The binder, a nanobody (VHH), covers a methionine-rich helix and the edge of a neighbouring strand on its target, a stress-response A/B barrel domain-containing protein from Verrucomicrobiota.

Target sequence: MVHHVVLFKLKPEVTPARIEEMMMNTRMQLLKIPEVLSIKCGKRIDPELPWPFFIAIDFESMDKFEIFREDPIQVKFMEEVIKPNTADSLSLDFEMDPGKDVRFS

Starting nanobody: QVQLQESGGGLVQAGGSLRLSCAASAALPSDVFMGWYRQAPGKERAAAAAASGGGSTWAADSVKGRFTISRDNAKNTVYLQMNSLKPEDTAVYYCAALLEGPYSRIYWGQGTQVTVSS

In silico complex, binder last:
């Protein structure tokens, strides 16, 4: 399983309300993409701190992540939602050991 | 399993209004987004509007200001008020629940036809 995490710095004009719209738009667009196993996004509790917005997406494999990256929905989402509102990003991709998830009963 | 049932579609003249309803078969957790997608003839199913359990809403630019989504958690129902309808709003409108879990899922309703005559 691949965990794709992106932290964003936002442009100065982006308000907390715009971040909430971005979170909702992210889910509405990207969950249509078959390769997306799960998606989380959120805003920083303190909006004055750096990295006020994040997106985290899970994929079955790196191959599935590459298919996602080229999906027209993803490309349009980047052009219409991310690029107009963001000043910088930090992308982190992690792999988990299969079957080693922590579980609680 | 959650079932979604849409109602309120139909034929309307341009400039008119419709209100769509979507009832869920069970209470939905507060972290579930409810939304409306639409599929015009020959087009992909596109996001139109969404509401969180906490009252935040979103609408696509193409419908912002004309469509208003609302949610009644006590009735497990989401509504789409569509005003100033245009022929390009003609589509099948699908209610959706965006569930969180080990794997995120979209649960779809059956769709309701909205036809806006010129």
């Amino acid at each position: 399983m691949v965990h794709h995490v992106v932290l964003f710095k936002l442009k100065p004009e982006v308000t907390p309300a715009r971040i909430e719209e971005m979170m909702m738009n992210t889910r509405m667009q990207l969950l249509k993409i078959p390769e997306v196993l799960s998606i989380k996004c959120g805003k920083r509790i303190d909006p004055e701190l750096p990295w006020p917005f994040f997106i985290a997406i899970d994929f079955e494999s790196m191959d599935k992540f590459e298919i996602f990256r080229e999906d027209p929905i993803q490309v349009k989402f980047m052009e219409e939602v991310i690029k107009p509102n963001t000043a910088d990003s930090l992308s982190l991709d992690f792999e988990m050991d299969p079957g080693k998830d922590v579980r609680f009963s | 399993q959650v079932q979604l049932q849409e109602s309120g579609g139909g034929l309307v003249q341009a400039g008119g209004s419709l209100r769509l309803s979507c009832a869920a078969s069970a209470a939905l957790p507060s972290d579930v987004f409810m939304g409306w997608y639409r599929q015009a003839p020959g087009k992909e199913r596109a996001a139109a509007a969404a509401a969180s359990g906490g009252g935040s809403t979103w609408a696509a630019d193409s419908v912002k200001g004309r469509f208003t989504i609302s949610r009644d958690n006590a009735k497990n129902t989401v509504y789409l008020q569509m005003n100033s309808l245009k022929p390009e709003d003609t589509a099948v409108y699908y209610c959706a629940a965006l569930l969180e879990g080990p794997y995120s899922r979209i649960y779809w309703g059956q769709g309701t036809q909205v036809t806006v005559s010129s």

Numbering runs sequentially along each chain, without an antibody scheme. At the start, binder Y37, A47, A50, W58 and L98 surround target M28, while CDR3 reaches across target R27, L31 and K32 to the strand at L37. All structures and binding effects here are computed estimates, which only experiments could confirm. Each variant is made from the parent sequence, the best nanobody so far, and its substitutions carry forward only if it improves on that parent.

## Variant 1: E100D

In CDR3, E100 lies against target R27 and forms a salt bridge with it. Shortening it to aspartate is predicted to boost binding, and this becomes the parent sequence. D100 keeps the salt bridge without the packing, perhaps with less side-chain flexibility to give up.

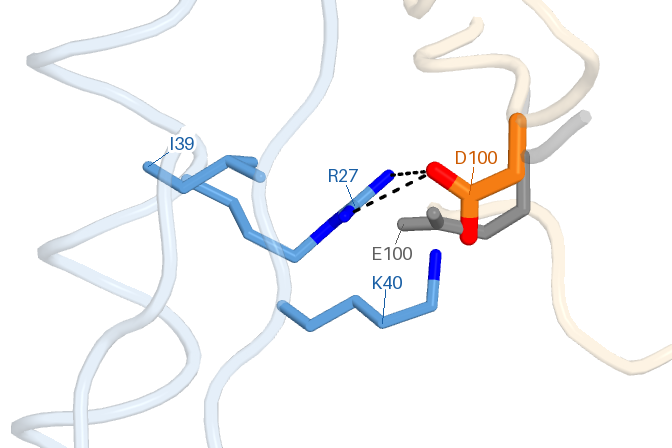
E100D near target R27, I39 and K40, with the old side chain gray, the new one orange and target residues blue. Here and below, any dashes link polar atoms that lie close in one sampled model; the text counts only contacts that most of the models share.

## Variant 2: F33Y/P102F/Y103P

CDR1 residue F33 rests on target M24 and R27; in CDR3, P102 grazes target S38 and Y103 meets target L37. Together the substitutions are predicted to boost binding, and all carry forward. Y33 and P103 keep the same partners, while F102 spreads over target M1, L37, S38 and D58. This aromatic coverage may outweigh binder S104's lost contacts with target L31 and I39, though no substitution is tested alone.

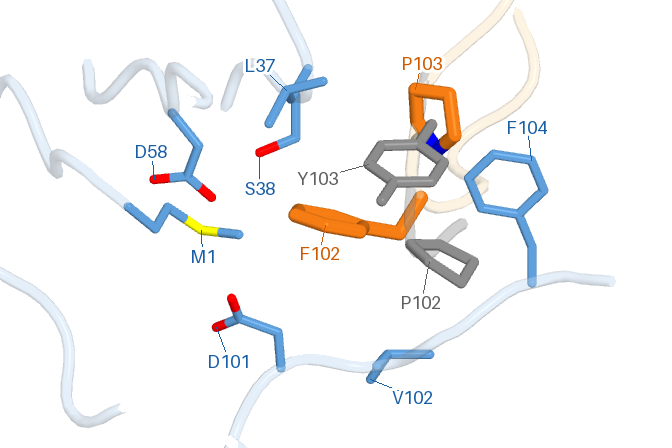
P102F/Y103P with target M1, L37, S38 and D58.

## Variant 3: D100W/S104E/I106S

Binder D100 pairs with target R27, S104 shares a backbone hydrogen bond with target L37, and I106 covers target L31 and K32. The combination is predicted to diminish binding severely. No reliable binding arrangement emerges, so lost charge pairing, added bulk and reduced hydrophobic cover are only possible causes.

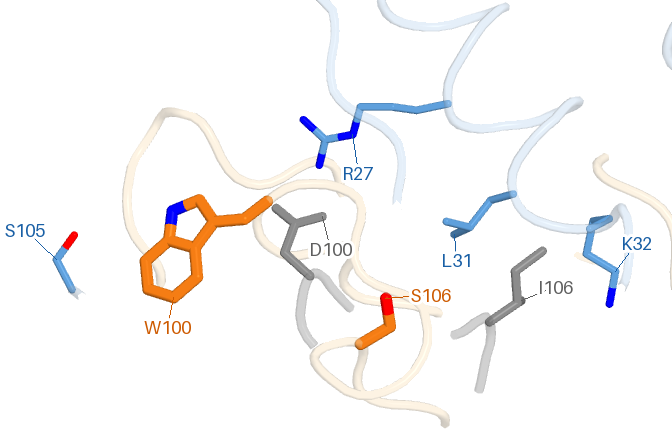
D100W/I106S with target R27, L31 and K32.

## Variant 4: L98N/D100Y/P103Y

In CDR3, L98 sits among target R27, M28 and L31, D100 pairs with target R27, and P103 touches target L37. Predicted binding diminishes greatly, and the nanobody cannot be placed with confidence. Polar asparagine may suit leucine's largely nonpolar surroundings poorly, but either tyrosine could contribute.

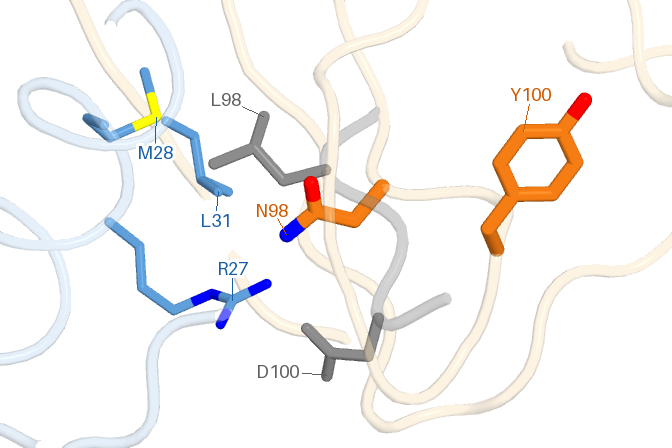
L98N/D100Y overlaid on the parent's pose, with target R27, M28 and L31.

## Variant 5: A50F/S104D

A50 in CDR2 contacts target M28, and S104 bonds to the backbone of target L37. This pair is predicted to diminish binding. F50 still meets target M28, but D104 has no stable partner, and binder L98 and F102 lose target L31 and D58, respectively. Either the bulkier ring or the new charge might displace CDR3.

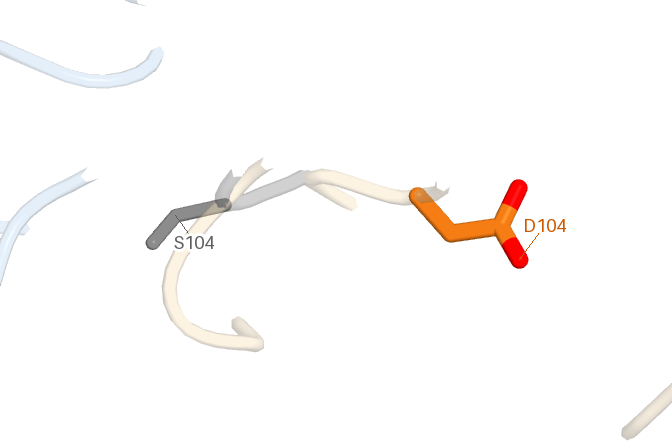
S104D, with the parent overlaid on the variant's pose.

## Variant 6: A51G

CDR2 residue A51 only brushes target M24. Glycine leaves predicted binding essentially unchanged, so alanine stays. The contact remains marginal, suggesting that the methyl group contributes little.

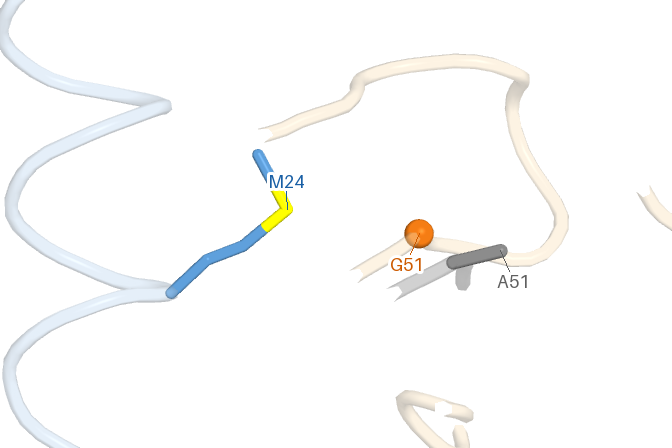
A51G beside target M24.

## Variant 7: S104L

Binder S104 ties CDR3 to target L37 through a backbone hydrogen bond. Leucine here is predicted to diminish binding. L104 makes no lasting contact, while binder F102 loses target D58 and P103 loses target L37. Although the bond involves only main-chain atoms, the side chain probably influences the loop shape that permits it.

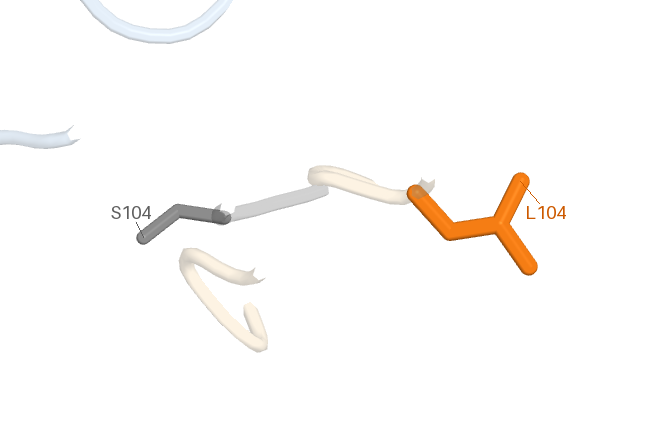
S104L, with the parent superimposed on the variant's pose.

## Variant 8: Y33F/S56D/L98I

Binder Y33 contacts target M24 and R27, S56 in CDR2 skims target E20 and M24, and L98 contacts target R27, M28 and L31. The prediction is for sharply diminished binding. F33 adds target M28, but I98 loses target L31, and D56 brings a negative charge close to target E20. Other CDR3 contacts are both gained and lost. Isoleucine's different branching or charge repulsion could be responsible; this variant cannot separate them.

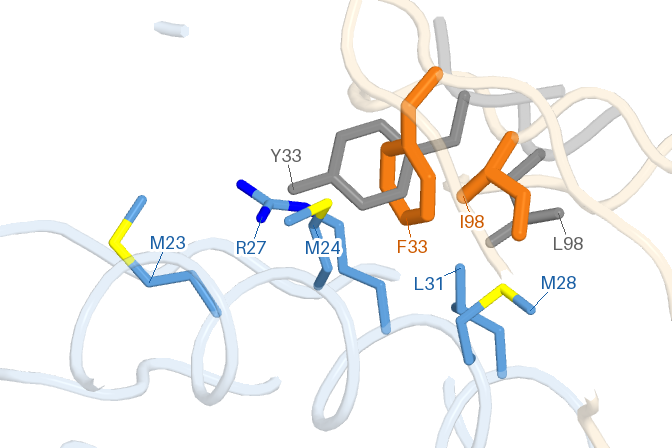
Y33F/L98I with target M24, R27, M28 and L31.

## Variant 9: D31S/L99G

D31 in CDR1 has no persistent target contact, and L99 in CDR3 scarcely reaches target R27. Replacing both is predicted to boost binding, giving a new parent sequence. Neither new residue makes a substantial contact. Elsewhere, binder S56 gains a hydrogen bond to target E20, and D100 loses its salt bridge to target R27. The contacts do not clearly explain the gain, which may reflect how the loops settle.

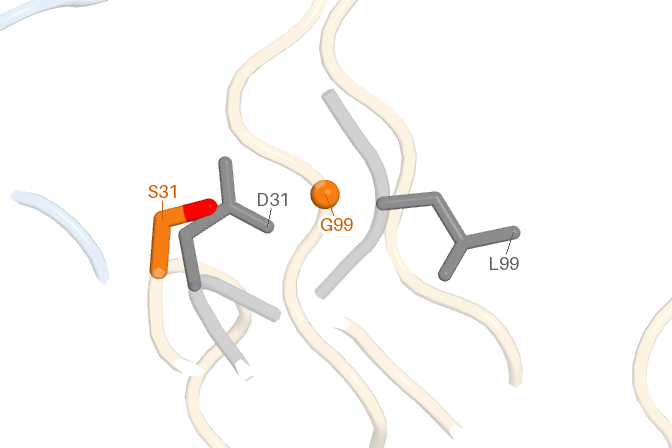
D31S/L99G on the nanobody.

## Variant 10: S52T/P103S

S52 in CDR2 lightly touches target M24, while P103 rests on target L37. These substitutions are predicted to diminish binding. T52 stays peripheral and Y33 gains target M28, but S103 disengages and F102 loses target M1, L37 and S38. Proline's rigidity may have helped position the neighbouring ring.

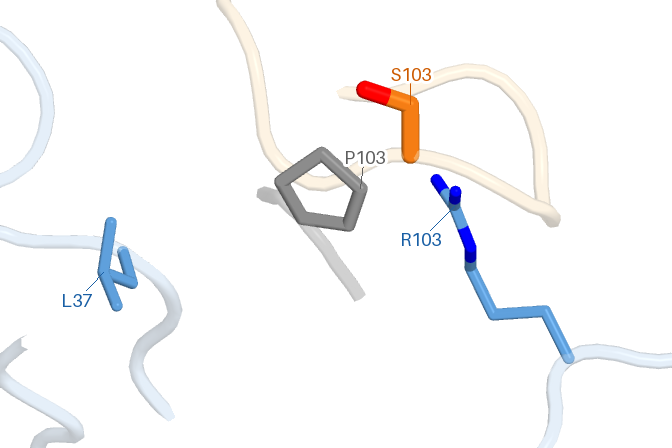
Binder P103S with target L37 and R103.

## Variant 11: A51G/S56D/T57S

In CDR2, S56 hydrogen-bonds to target E20, A51 brushes target M24, and T57 skims target E21 and M24. Predicted binding holds about level, and the parent sequence stays. G51 and S57 remain marginal, while D56 lies against target E20 despite their like charges. Binder A50 gains target M24 and D100 gains a backbone hydrogen bond to target K40, though L98 loses target L31. Tolerance of S56D here suggests that it does not alone explain variant 8.

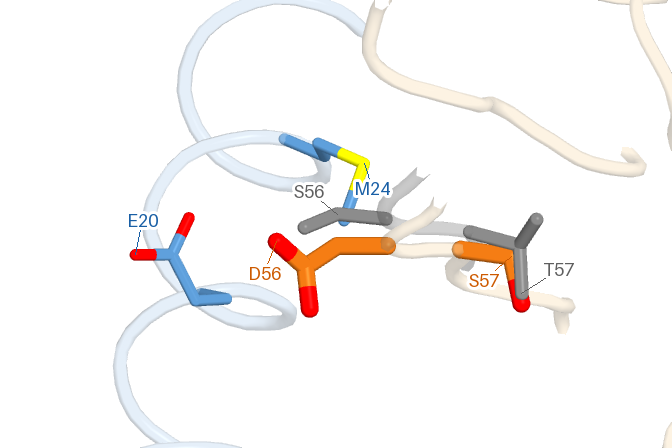
S56D/T57S with target E20 and M24.

## Variant 12: S104L

In the current parent sequence, S104 touches target S38 as well as bonding to target L37. Leucine is predicted to diminish binding markedly. L104 keeps both contacts and adds target L31, and binder S31 and L98 gain backbone hydrogen bonds to target R27. As in variant 7, F102 loses target D58, but the contacts hardly explain so large a decline.

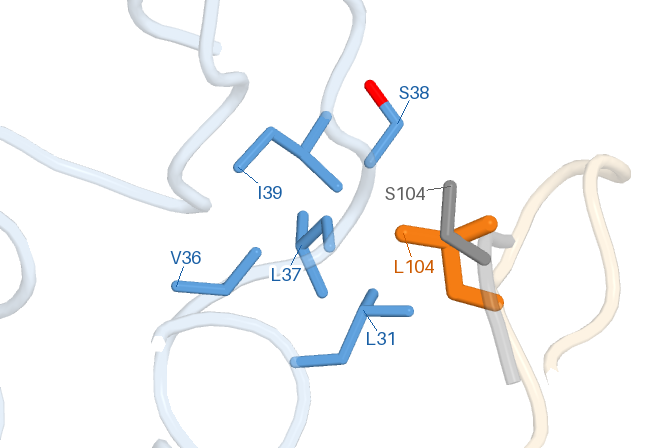
S104L with target L31, L37, S38 and I39.

## Variant 13: F102L/S104D

Binder F102 covers target M1, L37, S38 and D58, and S104 engages target L37 and S38. Little change in binding is predicted, and the pair is not kept. L102 retains only target L37. D104 preserves serine's contacts and adds a salt bridge to target R27, packing against L31 and a hydrogen bond to the I39 backbone. These gains may offset the lost ring, although aspartate made none of them in variant 5.

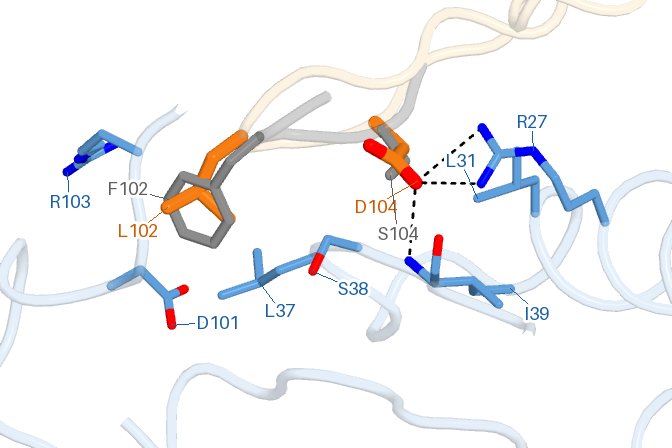
F102L/S104D with target R27, L31, L37, S38 and I39.

## Variant 14: L98K/F102Y

Binder L98 lies on the target helix at R27, M28 and L31, and F102 spans target M1, L37, S38 and D58. This variant is predicted to diminish binding drastically, with no dependable pose. Lysine would plausibly bury a positive charge beside target R27, though the tyrosine's effect is unresolved.

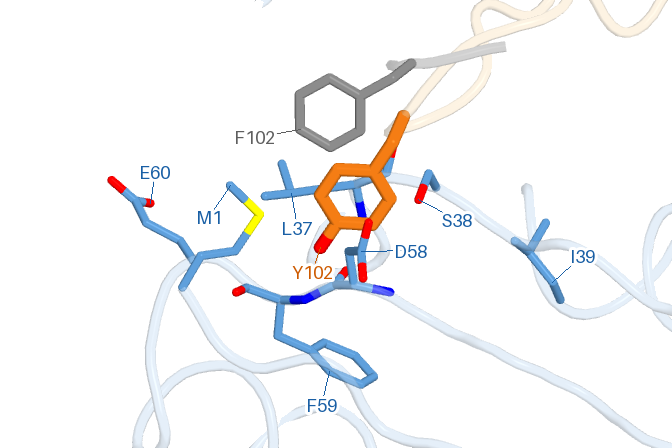
F102Y overlaid on the parent's pose, with target M1, L37, S38 and D58.

## Variant 15: L98G

Glycine removes the side chain with which binder L98 meets target R27, M28 and L31. By itself, this is predicted to diminish binding greatly. The nanobody's placement becomes uncertain, supporting the inference that leucine is a hydrophobic anchor on the helix.

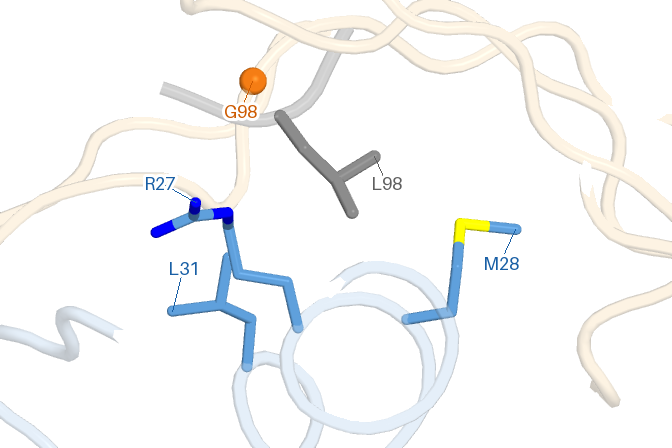
L98G overlaid on the parent's pose, with target R27, M28 and L31.

## Variant 16: S56G/I106Y

Binder S56 hydrogen-bonds to target E20, and I106 lies across target L31 and K32. Binding is predicted to diminish steeply. G56 loses the bond and only grazes target M24. Y106 keeps both partners and adds hydrogen bonds to their backbones. The lost serine bond or an awkward fit of the ring may outweigh those additions.

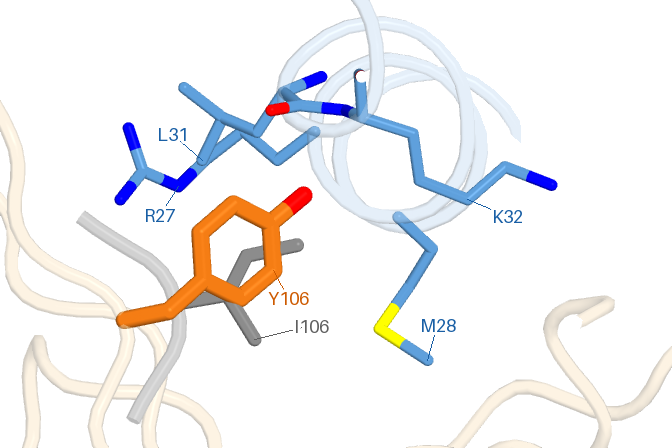
I106Y with target R27, M28, L31 and K32.

## Variant 17: Y33F/D100E/F102D

Binder Y33 rests on target M24 and R27, D100 now just brushes target R27, and F102 covers target M1, L37, S38 and D58. The set is predicted to diminish binding. F33 and E100 keep similar contacts, and L98 gains a backbone hydrogen bond to target R27. D102 gives up the ring's packing and sits near the like-charged target D58, the likeliest cause.

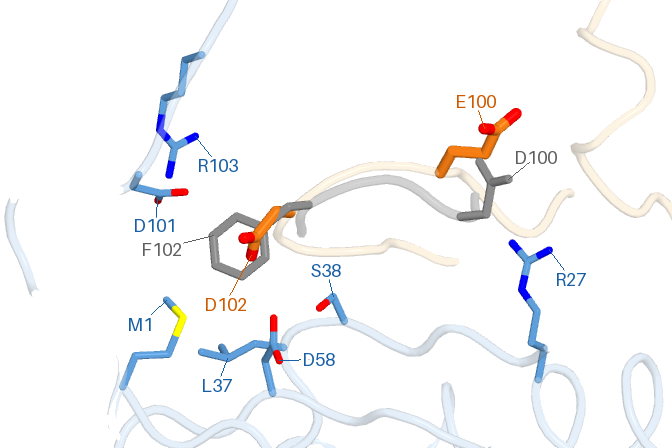
D100E/F102D with target M1, R27, L37, S38 and D58.

## What the predictions favor

The best design is variant 9, which carries D31S/F33Y/L99G/E100D/P102F/Y103P and is predicted to bind far better than the starting nanobody.

Final sequence: QVQLQESGGGLVQAGGSLRLSCAASAALPSSVYMGWYRQAPGKERAAAAAASGGGSTWAADSVKGRFTISRDNAKNTVYLQMNSLKPEDTAVYYCAALGDGFPSRIYWGQGTQVTVSS

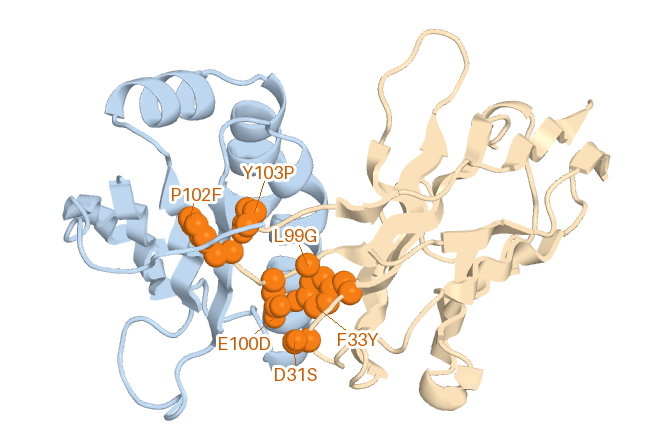
The final complex, with the target pale blue, the binder pale orange and side chains that differ from the start as orange spheres.

On the target helix, the predictions favor close hydrophobic cover. Leucine at binder position 98 has the clearest support, since every variant replacing it fares far worse, even the one with isoleucine. Binder I106 covers target L31 and K32, and an aromatic ring at binder position 33 covers target M24 and R27. Binder Y37, A47, A50 and W58 enclose target M28, and R45 forms a backbone hydrogen bond to target K32, though none of these five is tested alone.

At the target strand, the predictions favor binder F102 for broad packing, P103 beside it, and a small S104 sharing a backbone hydrogen bond with target L37. Aspartate at 104 is tolerated in one combination. The hydrogen bond from binder S56 to target E20 appears dispensable in some settings, as does a salt bridge to target R27.

The predictions argue against shrinking binder position 98 or placing leucine at 104. Less directly, they disfavor polar or charged side chains at 98 and an acid at 102, beside target D58.